# Minibinder design against a MalT-like TPR protein

A tryptophan stood at one edge of the binding site on the target, a MalT-like TPR region domain-containing protein from Burkholderia ubonensis. Beside it ran a largely nonpolar helical surface bordered by charged residues. The starting design, an 86-residue minibinder, covered this surface with its first and third helices. All structures and effects on binding described here were predicted by computer, and none was measured in an experiment.

Target sequence: MRLCLQRGWLERAKETAAGLAALMPEQPPAPMGSFLETWASWCEVQARLDIATGRSDRAAERLDELKHTFARAGMKYLEARTSLLRALALEQANAHEAASAALEDALRYAQSNGMISSFVDEGEPSLRLLTRWTRDTPDRASIQRAFVDLTCSPRLVR

Starting binder sequence: SEEEKELEKEIEERIKRLRKIIKFLKKLDDESADELEKQLEKIQKMFKKKFNLEDILEELRKLLIKILRAFARYLEERAEEEEEEN

Modelled complex:
């Protein structure tokens, strides 16, 4: 990652996160009810900031905790979405086997429930991860491959 | 009561902090920040009109969630743009 004038957005993002941190409880709230939404949204912010600053291992750890919280709450869609973001963090950290495992967790839910928008919303990082995964696992994931092909082919032309 | 005065002080501090955060969000994502600012002004009016303090705290919590979600979207979009440069 290079330092340039565009790094100014990262400095402002860090200032915003510091201001938000002062509003968060020192301990995570119980993962139920209204406190879950606040805590989960904060965890996502922290994870995306960690990704942007090259601390992708830390991001993956936060997202693992968030994923388990959603799993305990029975929120399968959010669990799968979190697993996708965790896969992207692990891929950035060059932990490719772990990234593939996390991606496959998300794909298990997506193939049965139509989670296409989550992959589209993540943009180029998700397409690069899917492309590498497809190349590396041609025989193992035929059903997941069909879902990936349906999701990715029109968007890969761009 | 003493408890009520402490709660009012907490609400005032949260409003101050949220206003600063919304000002920073204007620098990052100007489209969402105007709506968030309007919502904060509504909450401040409720507070000055002596609305139930727990209702005000709930509205502040809802606004905080909206702020966090807007910020997460911004970070996602900036990460995508940064990759296009590389």
């Amino acid at each position: 990652m290079r330092l340039c004038l565009q790094r100014g957005w990262l400095e402002r993002a860090k200032e915003t996160a510091a201001g938000l941190a002062a509003l968060m409880p020192e301990q995570p709230p119980a993962p139920m009810g209204s406190f879950l939404e606040t805590w989960a949204s904060w965890c996502e912010v922290q994870a995306r900031l960690d990704i942007a600053t090259g601390r992708s291992d830390r991001a993956a750890e936060r997202l693992d905790e968030l994923k388990h919280t959603f799993a305990r709450a029975g929120m399968k869609y959010l669990e799968a979405r979190t697993s996708l973001l965790r896969a992207l963090a692990l891929e950035q950290a060059n932990a490719h086997e772990a990234a593939s495992a996390a991606l496959e967790d998300a794909l298990r839910y997506a193939q049965s429930n139509g989670m296409i928008s989550s992959f589209v919303d993540e943009g180029e990082p998700s397409l690069r991860l899917l492309t590498r995964w497809t190349r590396d696992t041609p025989d193992r994931a035929s059903i997941q491959r069909a879902f990936v092909d349906l999701t990715c082919s029109p968007r890969l032309v761009r | 009561s003493e408890e009520e005065k402490e709660l009012e002080k907490e609400i005032e501090e949260r409003i101050k902090r949220l206003r600063k955060i919304i000002k920073f969000l204007k620098k990052l994502d100007d489209e969402s920040a105007d709506e968030l600012e309007k919502q904060l002004e509504k909450i401040q009016k409720m507070f000055k009109k002596k609305f139930n303090l727990e209702d005000i705290l709930e509205e502040l919590r809802k606004l905080l969630i909206k702020i966090l979600r807007a910020f997460a979207r911004y970070l996602e979009e900036r990460a995508e743009e940064e990759e296009e440069e590389n």

Each mutant was made from the current lead, meaning the best design up to that point, and was compared with it. All mutations were in the binder.

1. Y74F, in helix 3, ranked about level with the starting design and was not kept. Phenylalanine lay against target W9 as tyrosine had, suggesting that the hydroxyl contributed little. Elsewhere, binder L25 gained contact with target T16, while binder E82 lost its hydrogen bond to target W9.

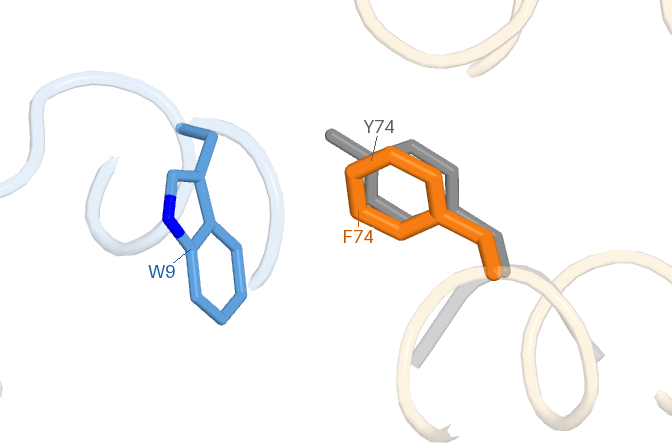
Y74F beside target W9, with the old side chain in gray, the new one in orange and the target in blue. The close-ups each come from a single predicted structure, whose polar contacts are dashed; a bond that most other predictions lack is treated as absent in the text.

2. R61K with L64I, both in helix 3, was predicted to weaken binding. Lysine preserved the hydrogen bond to the backbone of target S34 but lost arginine's packing there. Leucine had rested on target L23 and M24, which isoleucine only grazed, and binder F24 lost target T16, although binder I67 reached target L20. Looser packing was a plausible cause, but neither mutation was tested alone.

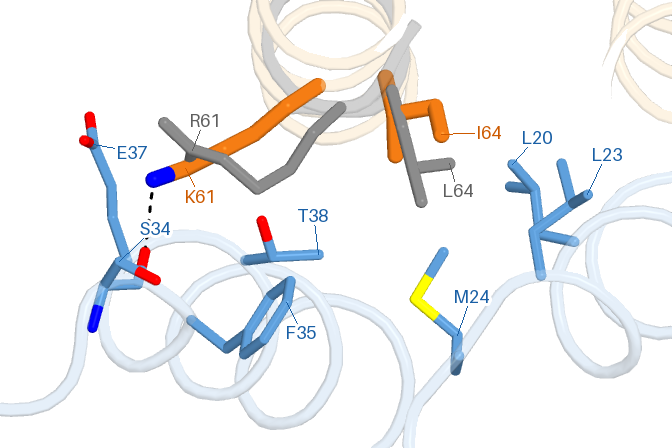
R61K and L64I with target L23, M24, S34 and T38.

3. L75W ranked far worse than the current lead. This helix 3 leucine had nestled among target V45, R48 and L49, and with tryptophan the binder could not be placed reliably on the target. The indole ring was probably too bulky for that space.

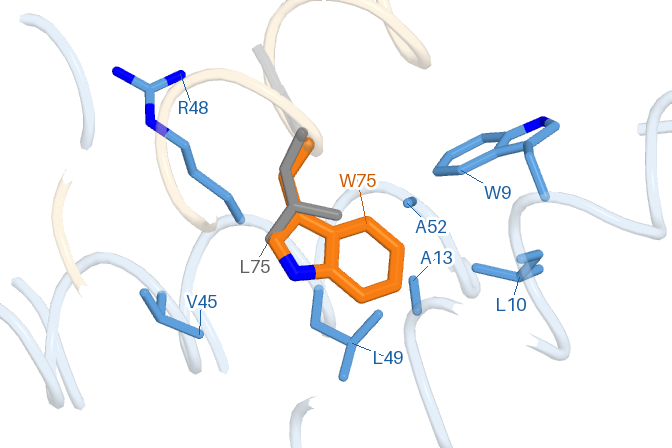
L75W superimposed on the earlier design's pose, near target V45, R48 and L49.

4. Together, R69Y and Y74V in helix 3 were predicted to impair binding severely. Binder R69 had formed a salt bridge with target E37, and binder Y74 had leaned on target W9. The mutant gave no dependable model of the complex. Losing the charge pair could have been responsible, as could replacing an aromatic ring with a short valine, which also suits helices poorly.

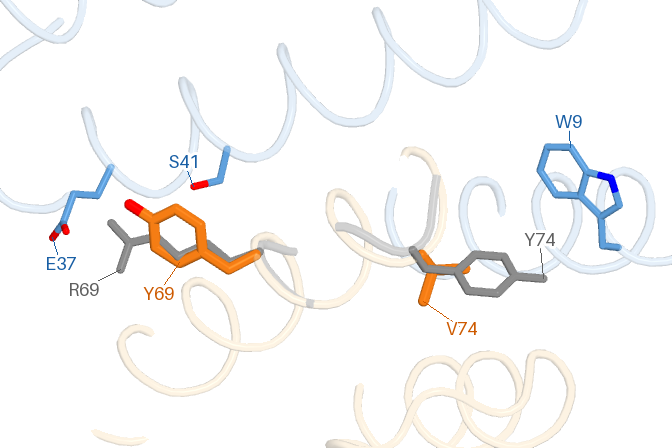
R69Y and Y74V overlaid on the earlier design's pose, with target W9, E37 and S41.

5. The mutant carrying R61M and L68Y ranked much worse. Binder L68 had sat at the center of the interface, surrounded by target L20, M24, S41, W42 and V45, where a larger, hydroxyl-bearing ring may not have fitted. Methionine also lacked the polar group with which binder R61 could bond to the backbone of target S34. The bound arrangement was uncertain, and the two effects could not be separated.

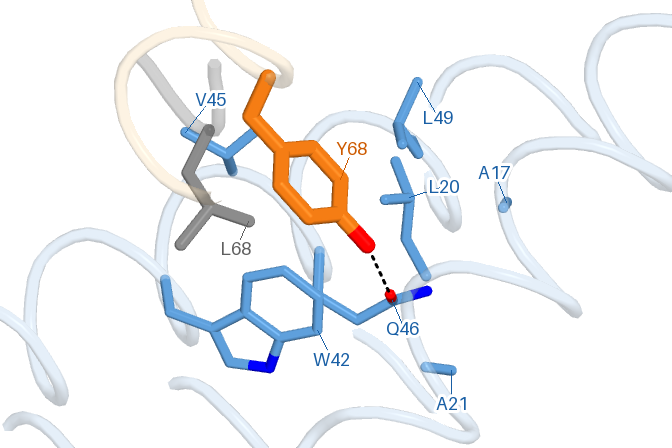
L68Y among target L20, W42 and V45.

6. A large drop in binding was predicted for R61I with F71Y. In the current lead, binder F71 projected from helix 3 into a pocket lined by target A13, T16, A17, L20 and V45. The mutations added a hydroxyl to that ring and removed the hydrogen-bonding side chain at position 61. No trustworthy complex emerged, and this pair alone could not show which mattered.

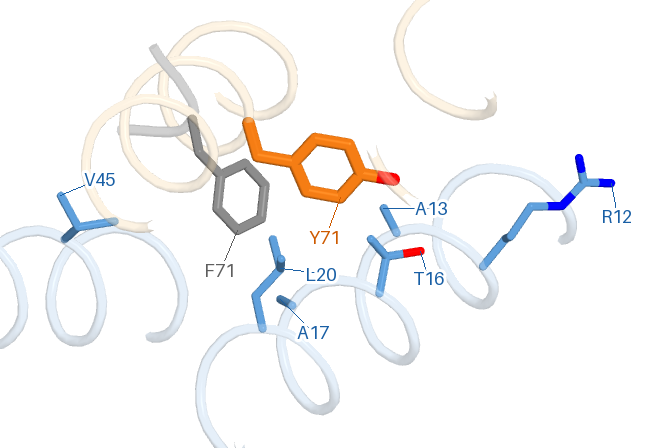
F71Y with target A13, T16, A17, L20 and V45.

7. F71Y on its own also ranked far worse, again without a well-defined binding mode. One added hydroxyl was therefore enough to cause a loss like that of the previous mutant. The mostly nonpolar pocket around target A13, A17 and L20 probably offered it neither room nor a good hydrogen-bond partner. By contrast, the same two ring types had been interchangeable at binder position 74.

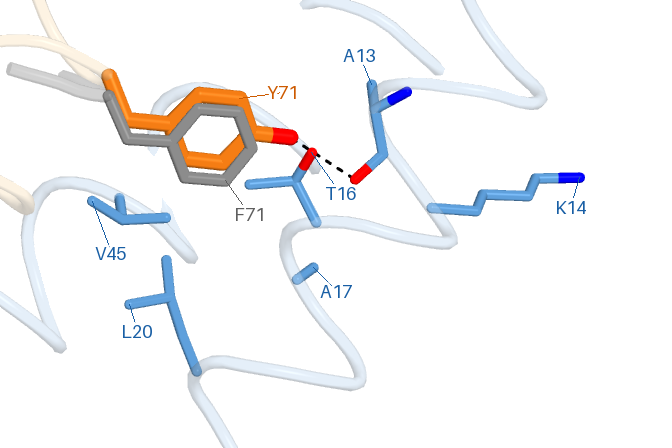
The single mutation F71Y beside target A13, T16, A17 and L20.

8. E85T, near the end of helix 3, left predicted binding essentially unchanged. Neither side chain made lasting contact with the target, which was consistent with the lack of effect. The starting design remained the current lead.

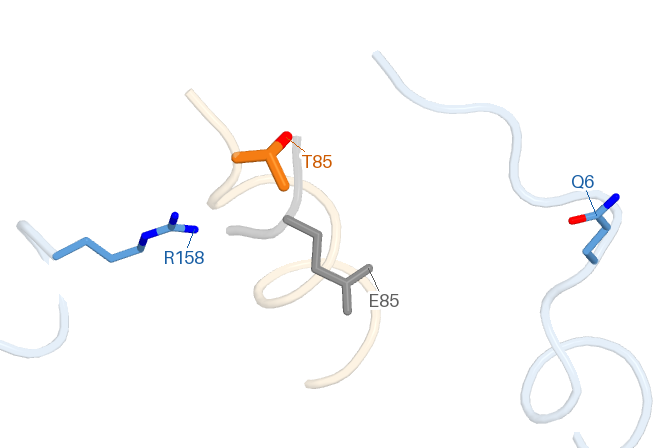
E85T shown with target Q6 and R158.

9. E82Y, in helix 3, made no appreciable difference to the ranking and was not carried forward. The glutamate's hydrogen bond to target W9 gave way to tyrosine packing against target Q6, and binder F24 lost contact with target T16. Either these changes offset one another or the contacts were worth little.

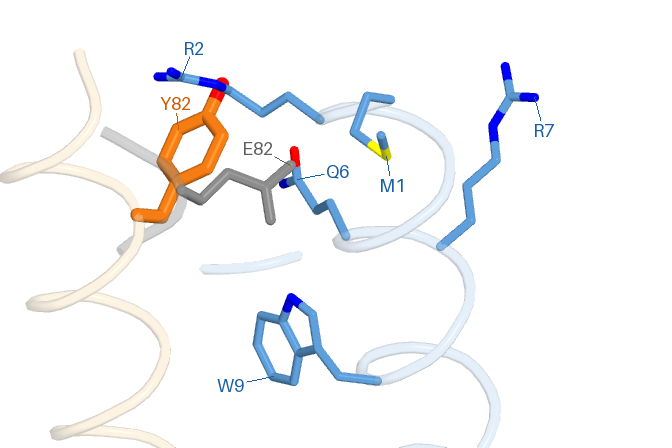
E82Y near target Q6 and W9.

10. E76Q was predicted to improve binding and became the current lead. The helix 3 glutamate had packed against target R48 and hydrogen-bonded to the backbone of target E122, but lay close to that residue's negative charge. Glutamine kept the R48 contact and bonded to the backbone of target D121 instead. The likely benefit was relief of charge repulsion by a side chain of nearly the same shape.

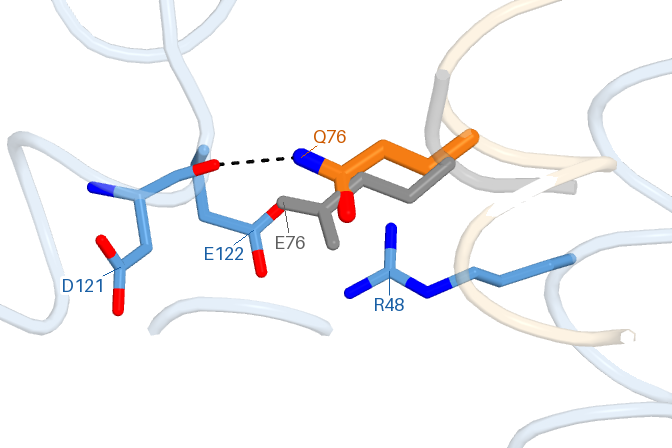
E76Q with target R48, D121 and E122.

11. L64R with E80R, both in helix 3, ranked worse than the new lead. Arginine 64 kept contact with target M24 and bonded to the backbone of target L23, but lost leucine's contact with target T38. At position 80, packing shifted from target P125 to G123, and the new positive charge came near target R158. Binder Q76 gained contacts, while binder I21, R61 and L68 each lost an interaction. Repulsion, disturbed central packing or both may have outweighed the gains.

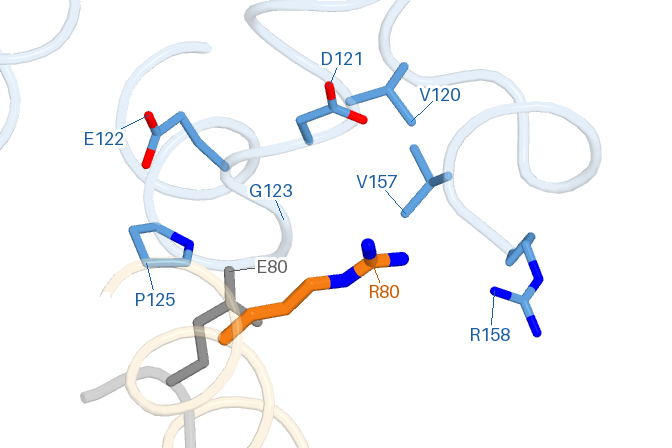
E80R with target G123, P125 and R158.

12. Combining F71I and A72S was predicted to diminish binding. Isoleucine still touched target T16 and V45 but no longer reached A13, A17 or L20, whereas serine sat against target E44 just as alanine had. An underfilled pocket at position 71 seemed the likelier explanation, although a cost from serine could not be excluded.

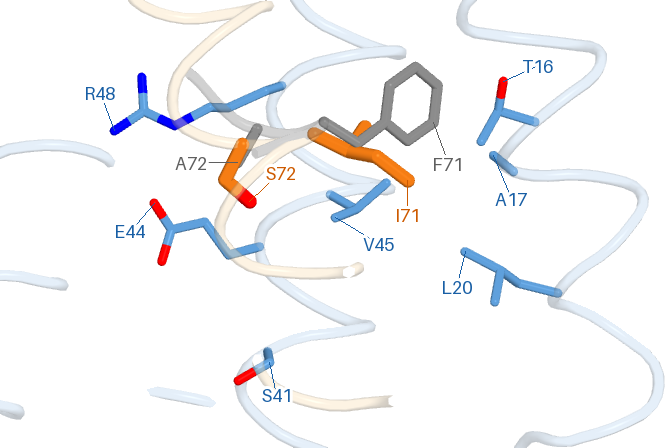
F71I and A72S with target T16, L20, E44 and V45.

13. F24L with N86Q ranked better, and both mutations joined E76Q in the current lead. In helix 1, leucine lay against target E15 and T16, as phenylalanine had. At the binder's C-terminus, neither asparagine nor glutamine held a persistent contact with the target. The contacts did not explain the gain or point to either mutation.

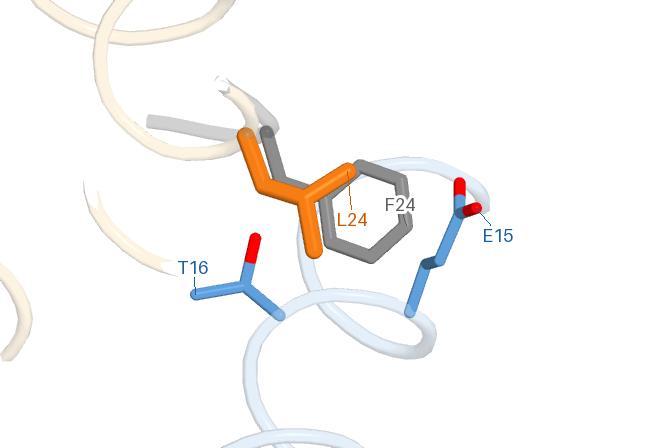
F24L beside target E15 and T16.

14. E80Q and E83A, late in helix 3, were together predicted to strengthen binding, and both were kept. Binder E80 had only brushed target E122, whereas glutamine packed against E122 and G123 and hydrogen-bonded to the backbone of target D121. Alanine 83 gave up a salt bridge with target R128, but settled against target E124 and P125 and bonded to R128 through its own backbone. Binder Q76 also gained a hydrogen bond to target E122. Removing two negative charges probably let the helix sit more closely on this acidic stretch, though the share of each mutation was unknown.

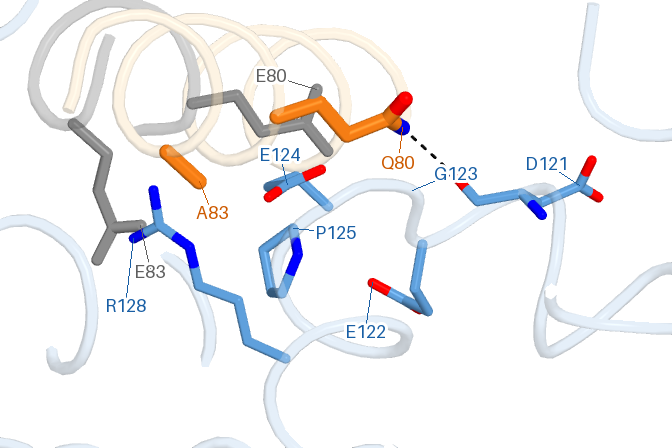
E80Q and E83A along target D121 to P125 and R128.

15. I21L with Q86I ranked worse than the current lead. In helix 1, leucine retained isoleucine's contacts with target L20 and L23 but lost the one with G19. Binder Q86 had by now acquired a hydrogen bond to target R128, and isoleucine there made no lasting contact. Either loss could have accounted for the result.

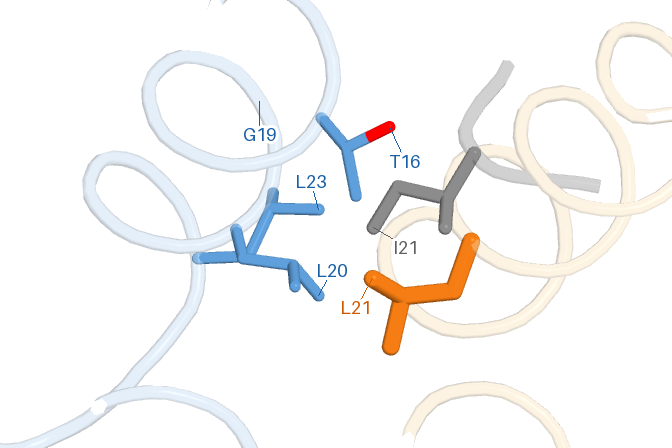
I21L with target G19, L20 and L23.

The best design overall was mutant 14, which carried F24L, E76Q, E80Q, E83A and N86Q. It ranked far better than the starting design, and its interface was predicted with confidence.

Final binder sequence: SEEEKELEKEIEERIKRLRKIIKLLKKLDDESADELEKQLEKIQKMFKKKFNLEDILEELRKLLIKILRAFARYLQERAQEEAEEQ

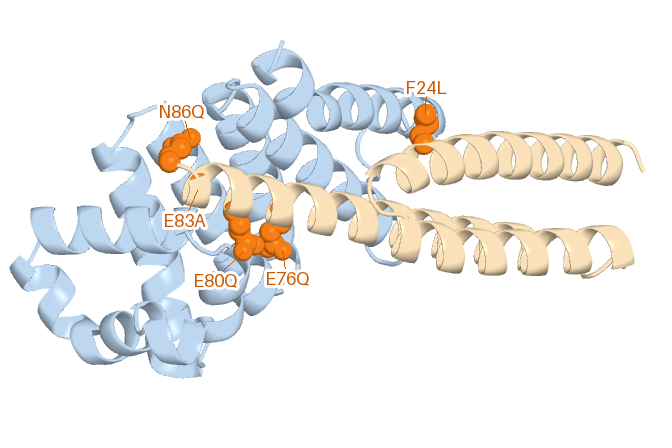
The final complex, with the target in pale blue, the binder in pale orange and the side chains that differ from the start as orange spheres.

Against this target, the predictions favored a closely fitted nonpolar core on binder helix 3: L68 against target L20, M24 and W42, F71 in the pocket by target A13 and A17, and L75 against target R48 and L49. Tyrosine at 71 and tryptophan at 75 were each strongly disfavored, and double mutants containing tyrosine at 68 or isoleucine at 71 also lost ground. Around the core, the preferred design had aliphatic side chains at binder positions 21, 24 and 64, with binder R61 bonded to target S34 and binder R69 paired with target E37, although these positions were only tested in double mutants.

Along the acidic stretch from target D121 to E124, the predictions favored neutral binder residues over glutamate: hydrogen-bonding glutamines at 76 and 80, and a small alanine at 83. Reversing the charge at 80, near target R158, was not favored in the one combination tried. A terminal glutamine could reach target R128, while binder positions 74, 82 and 85 each tolerated a substitution without predicted benefit.